The starting design was a 121-residue nanobody modelled against fungal profilin, a small actin-binding protein. It sat across a stretch of the target's β-sheet and a neighbouring helix, with CDR3 supplying much of the interface. All structures and binding effects described here are computed predictions, and none is an experimental result.

Target: MALQPNEIGEIVQGFDNPAGLQSNGLHIQGQKFMLLRADDRSIYGRHDAEGVICVRTKQTVLIAHYPPTVQAGEATKIVEQLADYLIGVQY

Starting nanobody, numbered sequentially along the chain: QVQLVETGGGLVQPGGSLRLSCAASGFTFSSADMGWARQVPGKGLEWVSYIRDDGNIYYQDSVKGRFTISRDNAKSTVYLQMNSLKPEDTAVYYCATIQFDRRTYELEESWGQGTQVTVSS

A model of the two together, with the target as the first chain:
């Protein structure tokens, strides 16, 4: 998945200050995604039946895009649980 | 048990207005996010508008300025006021709720049965 630099910036800033995402929307590869949730750890976006899950750990940001054939809840659980593992090993 | 019941659909001429209502039950409405999506003939399902429990609102670009989402927590009801309707707004409109539990990472979507909106001269 190839993100534009401004799209990466929106995501990274959104963890600490979600106001920009709330005002302008979340953009992934030029496509606007509806913002479902945004807080200091997690940003979820939705476009039609596809979505994006962004989760910040101690040293990294996980960004996952799921296609319409994957259930949003399943994708969300997998990414959040991976983030828990990474945080638990200080990564 | 989550139930979402849409009303207010119908046939309207271009430029007209309709107000959709969605009566919700089976969950704590005031802490839930609510939205409207539509199934346009020949296209997939697309989100139209979304209102979070904190009052944050999303509109699809094609309806911004014409549609207004609102909620009445006392009546457990979400509304979609649709003004300046166009033939391309013809669709089955669905009410939906998305609930997320950070403790379990459960994200659940629940959908209504839909109401037909037809914009035709």
């Amino acid at each position: 998945m190839a993100l534009q630099p401004n799209e990466i910036g929106e995501i990274v800033q959104g963890f600490d200050n979600p106001a920009g995402l709330q005002s302008n929307g979340l953009h992934i590869q030029g496509q606007k995604f509806m913002l479902l949730r945004a807080d200091d750890r997690s940003i979820y976006g939705r476009h039609d039946a596809e979505g994006v899950i962004c989760v910040r750990t101690k040293q990294t940001v996980l960004i996952a895009h799921y296609p319409p054939t994957v259930q949003a809840g399943e994708a969300t659980k997998i990414v959040e649980q991976l983030a828990d593992y990474l945080i638990g090993v200080q990564y | 048990q989550v139930q979402l019941v849409e009303t207010g659909g119908g046939l309207v001429q271009p430029g007209g207005s309709l107000r959709l209502s969605c009566a919700a039950s089976g969950f704590t409405f005031s802490s839930a996010d609510m939205g409207w999506a539509r199934q346009v003939p020949g296209k997939g399902l697309e989100w139209v508008s979304y209102i979070r429990d904190d009052g944050n609102i999303y509109y699809q670009d094609s309806v911004k300025g014409r549609f207004t989402i609102s909620r009445d927590n006392a009546k457990s009801t979400v509304y979609l006021q649709m003004n300046s309707l166009k033939p391309e707004d013809t669709a089955v409109y669905y009410c939906a709720t998305i609930q997320f539990d950070r403790r379990t990472y459960e994200l659940e979507e629940s959908w209504g049965q839909g109401t037909q909106v037809t914009v035709s001269s």

On the sheet, the binder's W47, I98 and F100 rested against the target's M34, L36 and Y44, respectively, while binder Y105 and L107 reached the helix. Salt bridges joined binder D33 to target R37, R102 to D39 and E80, E106 to K77, and E109 to R46. Each variant was compared with the parent sequence, meaning the best design up to that point. Substitutions always refer to the binder.

E108T changed a CDR3 glutamate that had no lasting contact with profilin. It was predicted to be tolerated, with essentially no change in rank, and the parent sequence stayed. The threonine found no partner either, so this side chain probably contributed little.

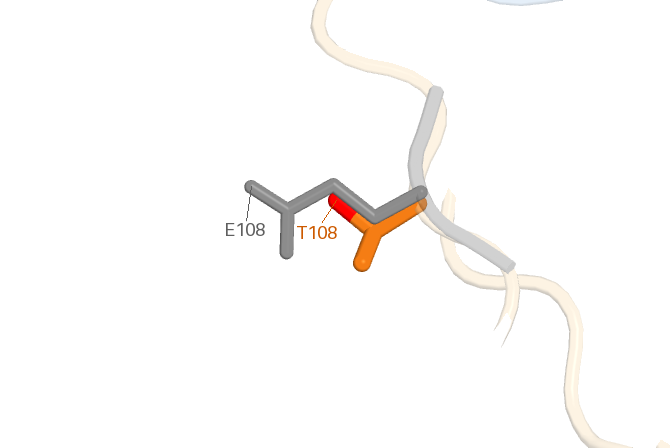
E108T, with no target residue near enough to draw; in the close-ups, old side chains are gray, new ones orange and target residues blue. Dashes in these pictures mark polar contacts in a single prediction; the text follows the consensus of the predictions, so the two can differ.

I98H replaced the CDR3 isoleucine lying against target L36. The variant ranked far higher and became the parent sequence. Histidine kept the L36 contact, but the pose shifted: binder Y105 moved onto target R41 and away from Q81 and D84, and binder L107 left target Y44. A flat, more polar ring may have let the loop settle better, though the contacts alone do not explain so large a gain.

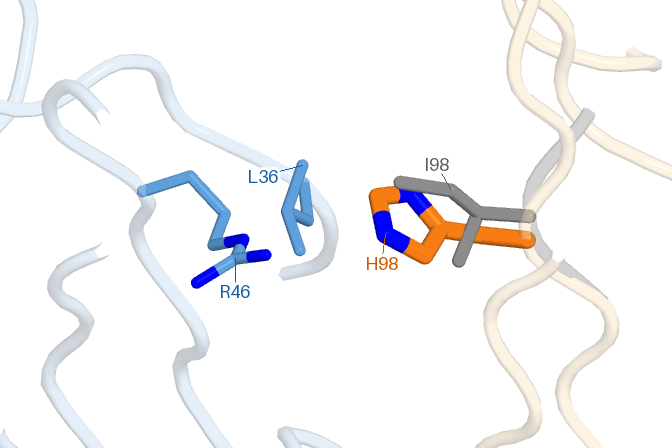
I98H beside target L36 and R46.

Y50F removed the hydroxyl from a CDR2 tyrosine that touched target M34 and L36. This was predicted to be highly damaging and was dropped. The phenylalanine retained only L36, and the pose changed. Binder W47 lost its packing and backbone hydrogen bond with target D48, binder Y58 left M34, and binder F100 picked up the target's helix at T76, K77 and E80. The complete tyrosine seemed to help hold the nanobody in register on the sheet.

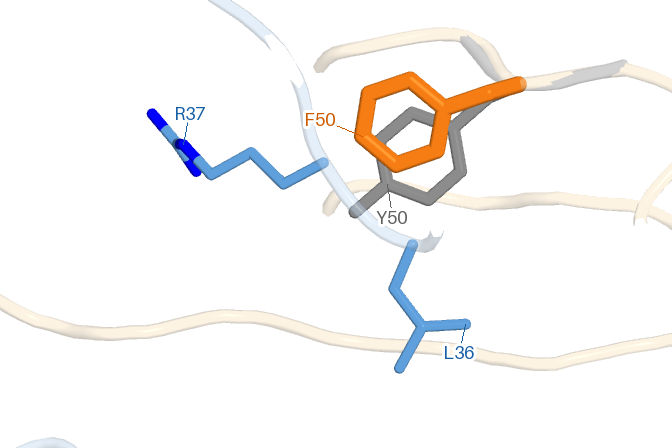
Y50F near target L36 and R37, with the old binder superimposed on the new pose.

In CDR1, S31V altered a serine with no stable target contact. It ranked lower and was not kept. The valine also made no steady contact, while binder R52 now lay close to the similarly charged target R37. That repulsion may have contributed, but the cause was unclear.

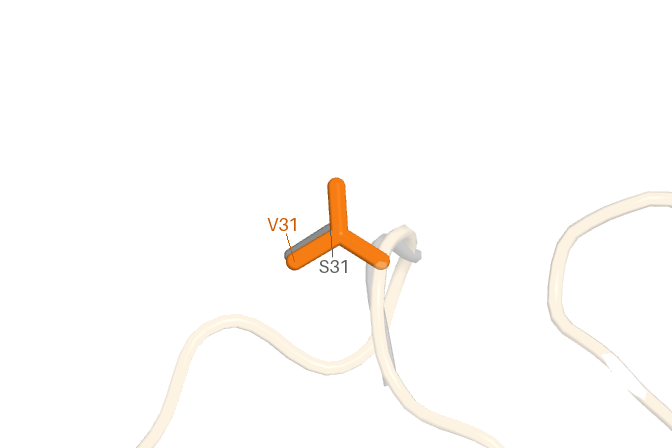
S31V, with the old binder superimposed on the new pose and no target residue near enough to draw.

F100V swapped out the CDR3 ring that lay against target R37 and Y44. The variant ranked far below the parent sequence. Valine still touched Y44 but no longer reached R37, and a new contact between binder N56 and target Q22 did not compensate. A short, branched side chain probably could not cover the surface that the ring had.

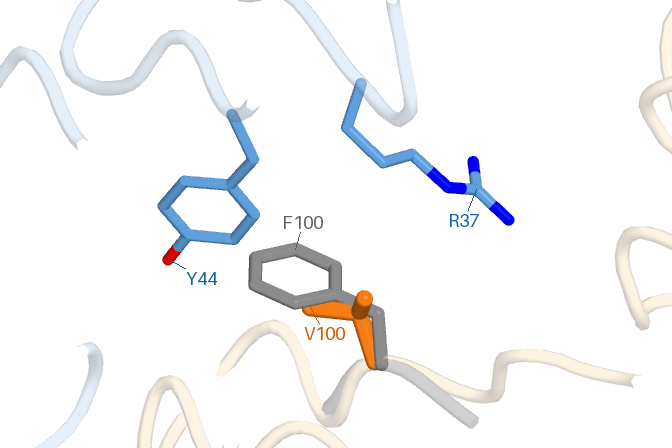
F100V with target R37 and Y44.

F100Y/L107M changed that same phenylalanine along with the leucine touching target T76. The pair was predicted to be advantageous, and both substitutions were carried forward. Tyrosine preserved the R37 and Y44 contacts, while methionine kept T76 and added target A72. Its longer, flexible chain may have fitted the helix better, but neither substitution was tested alone, so the credit belongs to the pair.

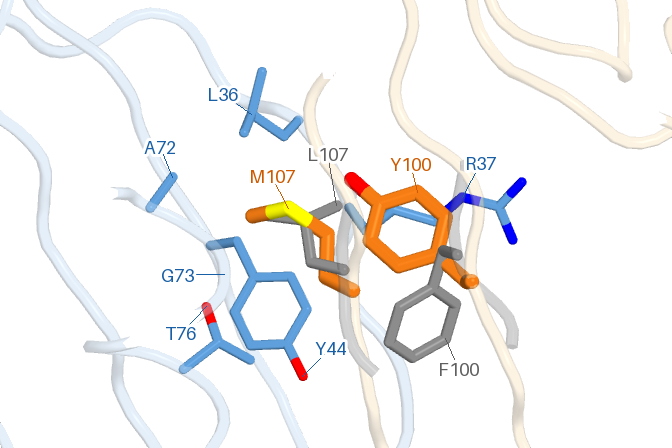
F100Y/L107M among target L36, R37, Y44, A72, G73 and T76.

Y50D put an acid in place of the tyrosine spanning target M34 and L36. It ranked much lower and was discarded. Aspartate touched M34 but lost L36, and a small charged group is likely a poor partner for two hydrophobic side chains. Neither replacement at position 50 had kept both contacts.

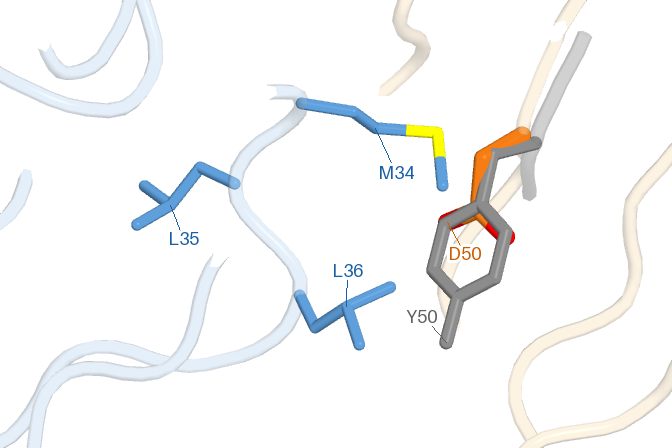
Y50D next to target M34, L35 and L36.

Y58V/Y100F combined a change to the CDR2 tyrosine on target M34 with a reversal at position 100, where tyrosine met target R37 and Y44. The prediction was that this would be damaging, so the parent sequence stood. V58 still touched M34, but F100 kept only Y44. Binder Y50 also lost M34, and H98 lost L36, while binder D61 and K64 approached target K32, one attracted and the other repelled. Packing on the sheet appeared to loosen, though the loss could not be assigned to either substitution.

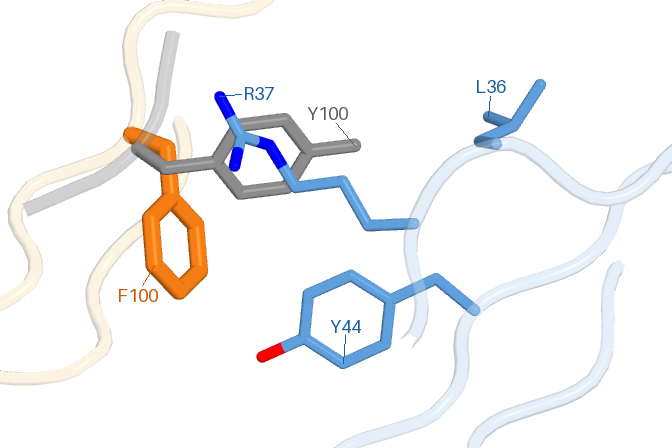
The Y100F substitution with target L36, R37 and Y44.

R102I/Y105Q replaced an arginine salt-bridged to target D39 and a tyrosine resting on target R41 and E80. This variant fell far down the ranking and was set aside. Isoleucine made no lasting contact, whereas glutamine hydrogen-bonded to R41 and still touched E80. Losing the charge pair, the broad aromatic surface or both could account for the drop.

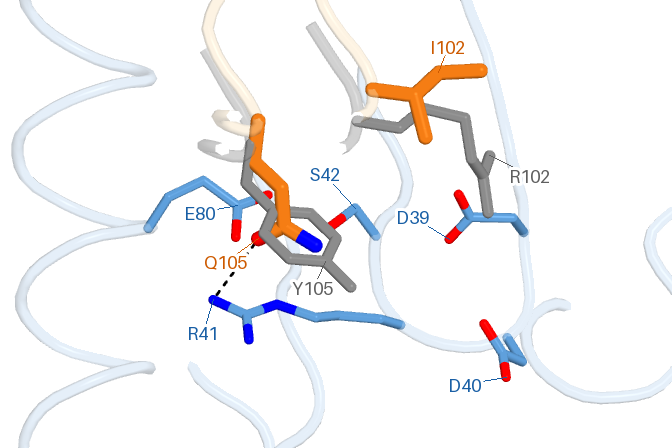
R102I/Y105Q near target D39, D40, R41, S42 and E80.

D33V/D53E altered two aspartates, in CDR1 and CDR2, that each formed a salt bridge with target R37. The predicted effect was severely damaging, and neither substitution was kept. The complex could no longer be placed reliably, leaving no new contacts to interpret. Valine removed a negative charge and glutamate extended the other, which plausibly disrupted the arrangement around R37.

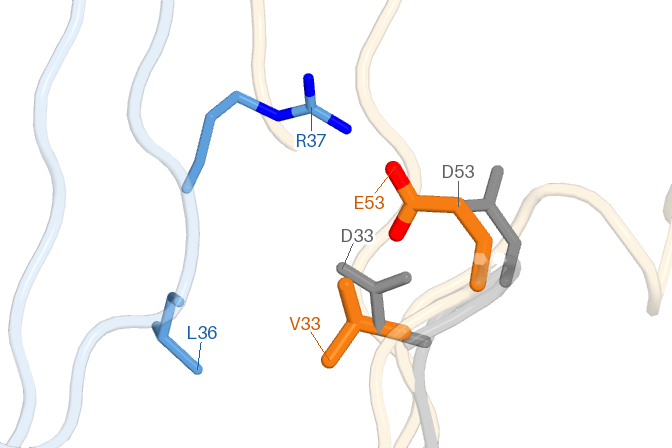
D33V/D53E with target L36 and R37.

D33F/D53E changed the same two partners of target R37, this time with an aromatic ring at position 33. It too ranked far lower, and again no dependable binding pose emerged. A ring can stack on arginine, but that did not rescue this variant. Since both variants contained D53E, the harm could have come from either position.

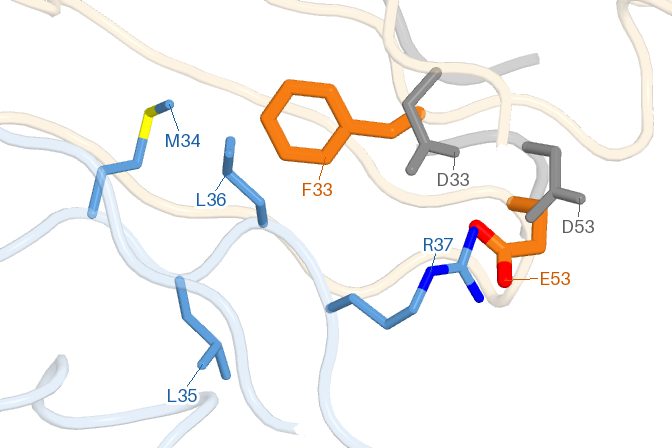
D33F/D53E beside target M34, L35, L36 and R37.

Y58G removed the side chain that sat against target M34. It was predicted to be very damaging and was rejected. Glycine made no stable contact, binder Y50 lost M34, and binder W47 lost its hold on target D48. Binder D61 gained a salt bridge to target K32, but like charges also came together, binder E46 with target D48 and binder K64 with target K32. The ring at 58 probably supported its aromatic neighbours as well as making its own contact.

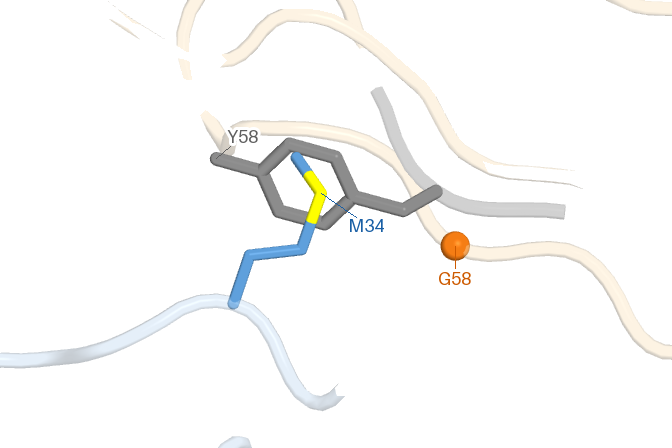
Y58G with target M34.

E109G took away a CDR3 glutamate that paired with target R46 and touched A72. The variant ranked well below the parent sequence, by a large margin, and was not retained. Its position on the target became uncertain. The salt bridge may have anchored this end of the loop, although glycine's added flexibility could also have mattered.

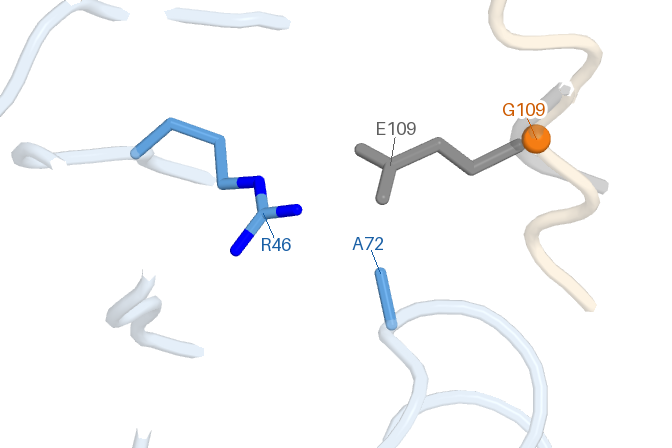
E109G near target R46 and A72, with the variant superimposed on the earlier design's pose.

M107D exchanged the methionine lying on target A72 and T76 for aspartate. The model predicted this to be strongly damaging, leaving the parent sequence in place. Aspartate kept T76 but lost A72, and binder K64 drew near the similarly charged target K32. Both leucine and methionine had been accommodated at 107, which suggests that this uncharged patch of helix suited a hydrophobic side chain.

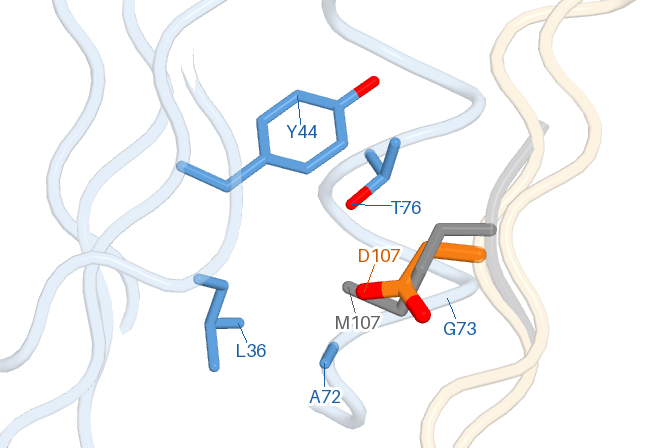
M107D among target L36, Y44, A72, G73 and T76.

Y105E replaced the tyrosine that lay against target R41 and E80. It ranked far lower and was not adopted. Glutamate formed a salt bridge with R41 but also sat close to the target's acidic E80 and D84. Elsewhere, binder Y100 and R102 gained hydrogen bonds to target Y44 and S42, respectively, while R102 approached target R41 and binder E109 left A72. Repulsion and the missing ring probably outweighed the new polar contacts.

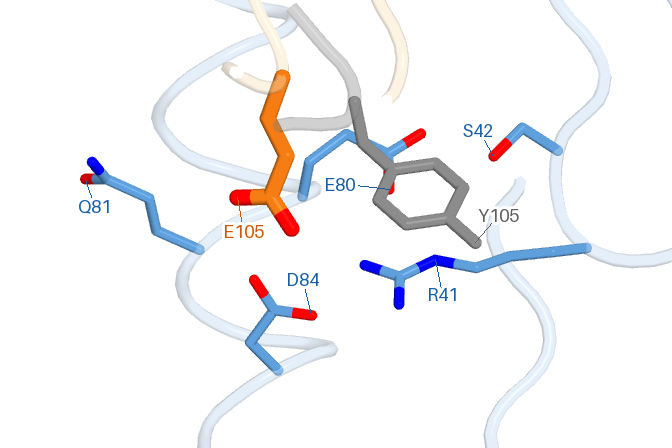
Y105E with target R41, S42, E80, Q81 and D84.

Y58F removed only the hydroxyl from the tyrosine on target M34. This was predicted to be tolerated, ranking about level with the parent sequence, which was retained. Phenylalanine preserved the M34 contact. Set beside the glycine result, this suggested that the ring mattered at 58 and the hydroxyl was dispensable.

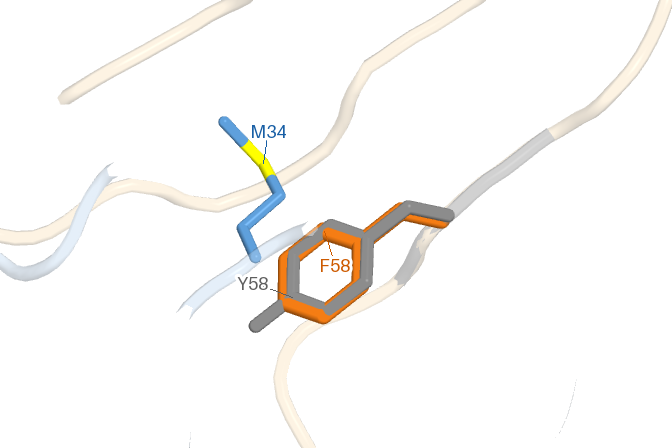
Y58F against target M34.

R52F replaced a CDR2 arginine that lay near another positive charge, target R37. The variant ranked higher and became the parent sequence. Phenylalanine settled against target Q22 and L35, binder D54 and N56 engaged Q22, and binder Y58 reached target K32, although binder E109 lost A72. The gain probably came from relieving repulsion while extending the CDR2 contact surface.

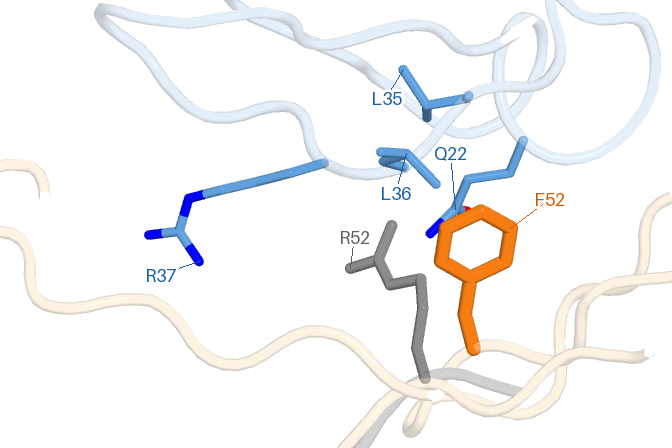
R52F with target Q22, L35, L36 and R37.

The best design overall carried R52F/I98H/F100Y/L107M. It ranked far above the starting nanobody, and its interface was predicted with confidence.

Final sequence: QVQLVETGGGLVQPGGSLRLSCAASGFTFSSADMGWARQVPGKGLEWVSYIFDDGNIYYQDSVKGRFTISRDNAKSTVYLQMNSLKPEDTAVYYCATHQYDRRTYEMEESWGQGTQVTVSS

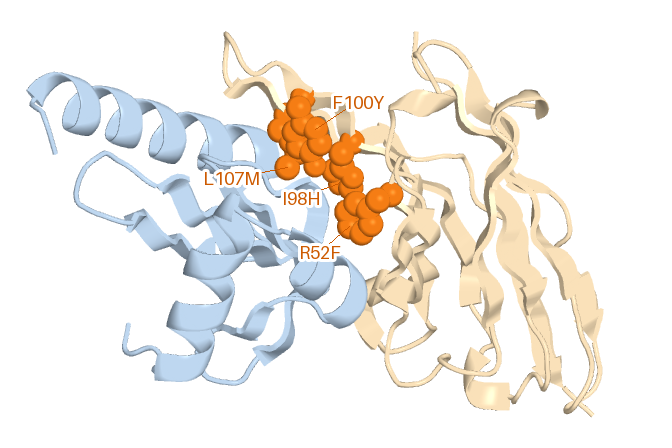
The final complex, with profilin in pale blue, the nanobody in pale orange and side chains that differ from the start as orange spheres.

The predictions favor a binder that covers this target's exposed sheet with rings. W47, Y50 and Y58 surround target M34, H98 meets L36, Y100 lies on R37 and Y44, and F52 reaches Q22 and L35. Position 50 was best as tyrosine, 58 accepted tyrosine or phenylalanine, and 98 did much better with histidine than isoleucine. Along the target's helix, the preference is for a hydrophobic side chain at 107, near A72, and a tyrosine at 105, between R41 and the acidic E80 and D84.

The models also favor keeping complementary charges, particularly binder E109 opposite target R46. Binder R102 opposite D39, and D33 and D53, which paired with R37 in earlier designs, look worth preserving, though they were changed only in double substitutions. The E106 bridge to target K77 was present in both the starting and final designs but was not tested. The predictions argue against shrinking the interface rings, placing acids at 50, 105 or 107, and keeping an arginine at 52 beside target R37.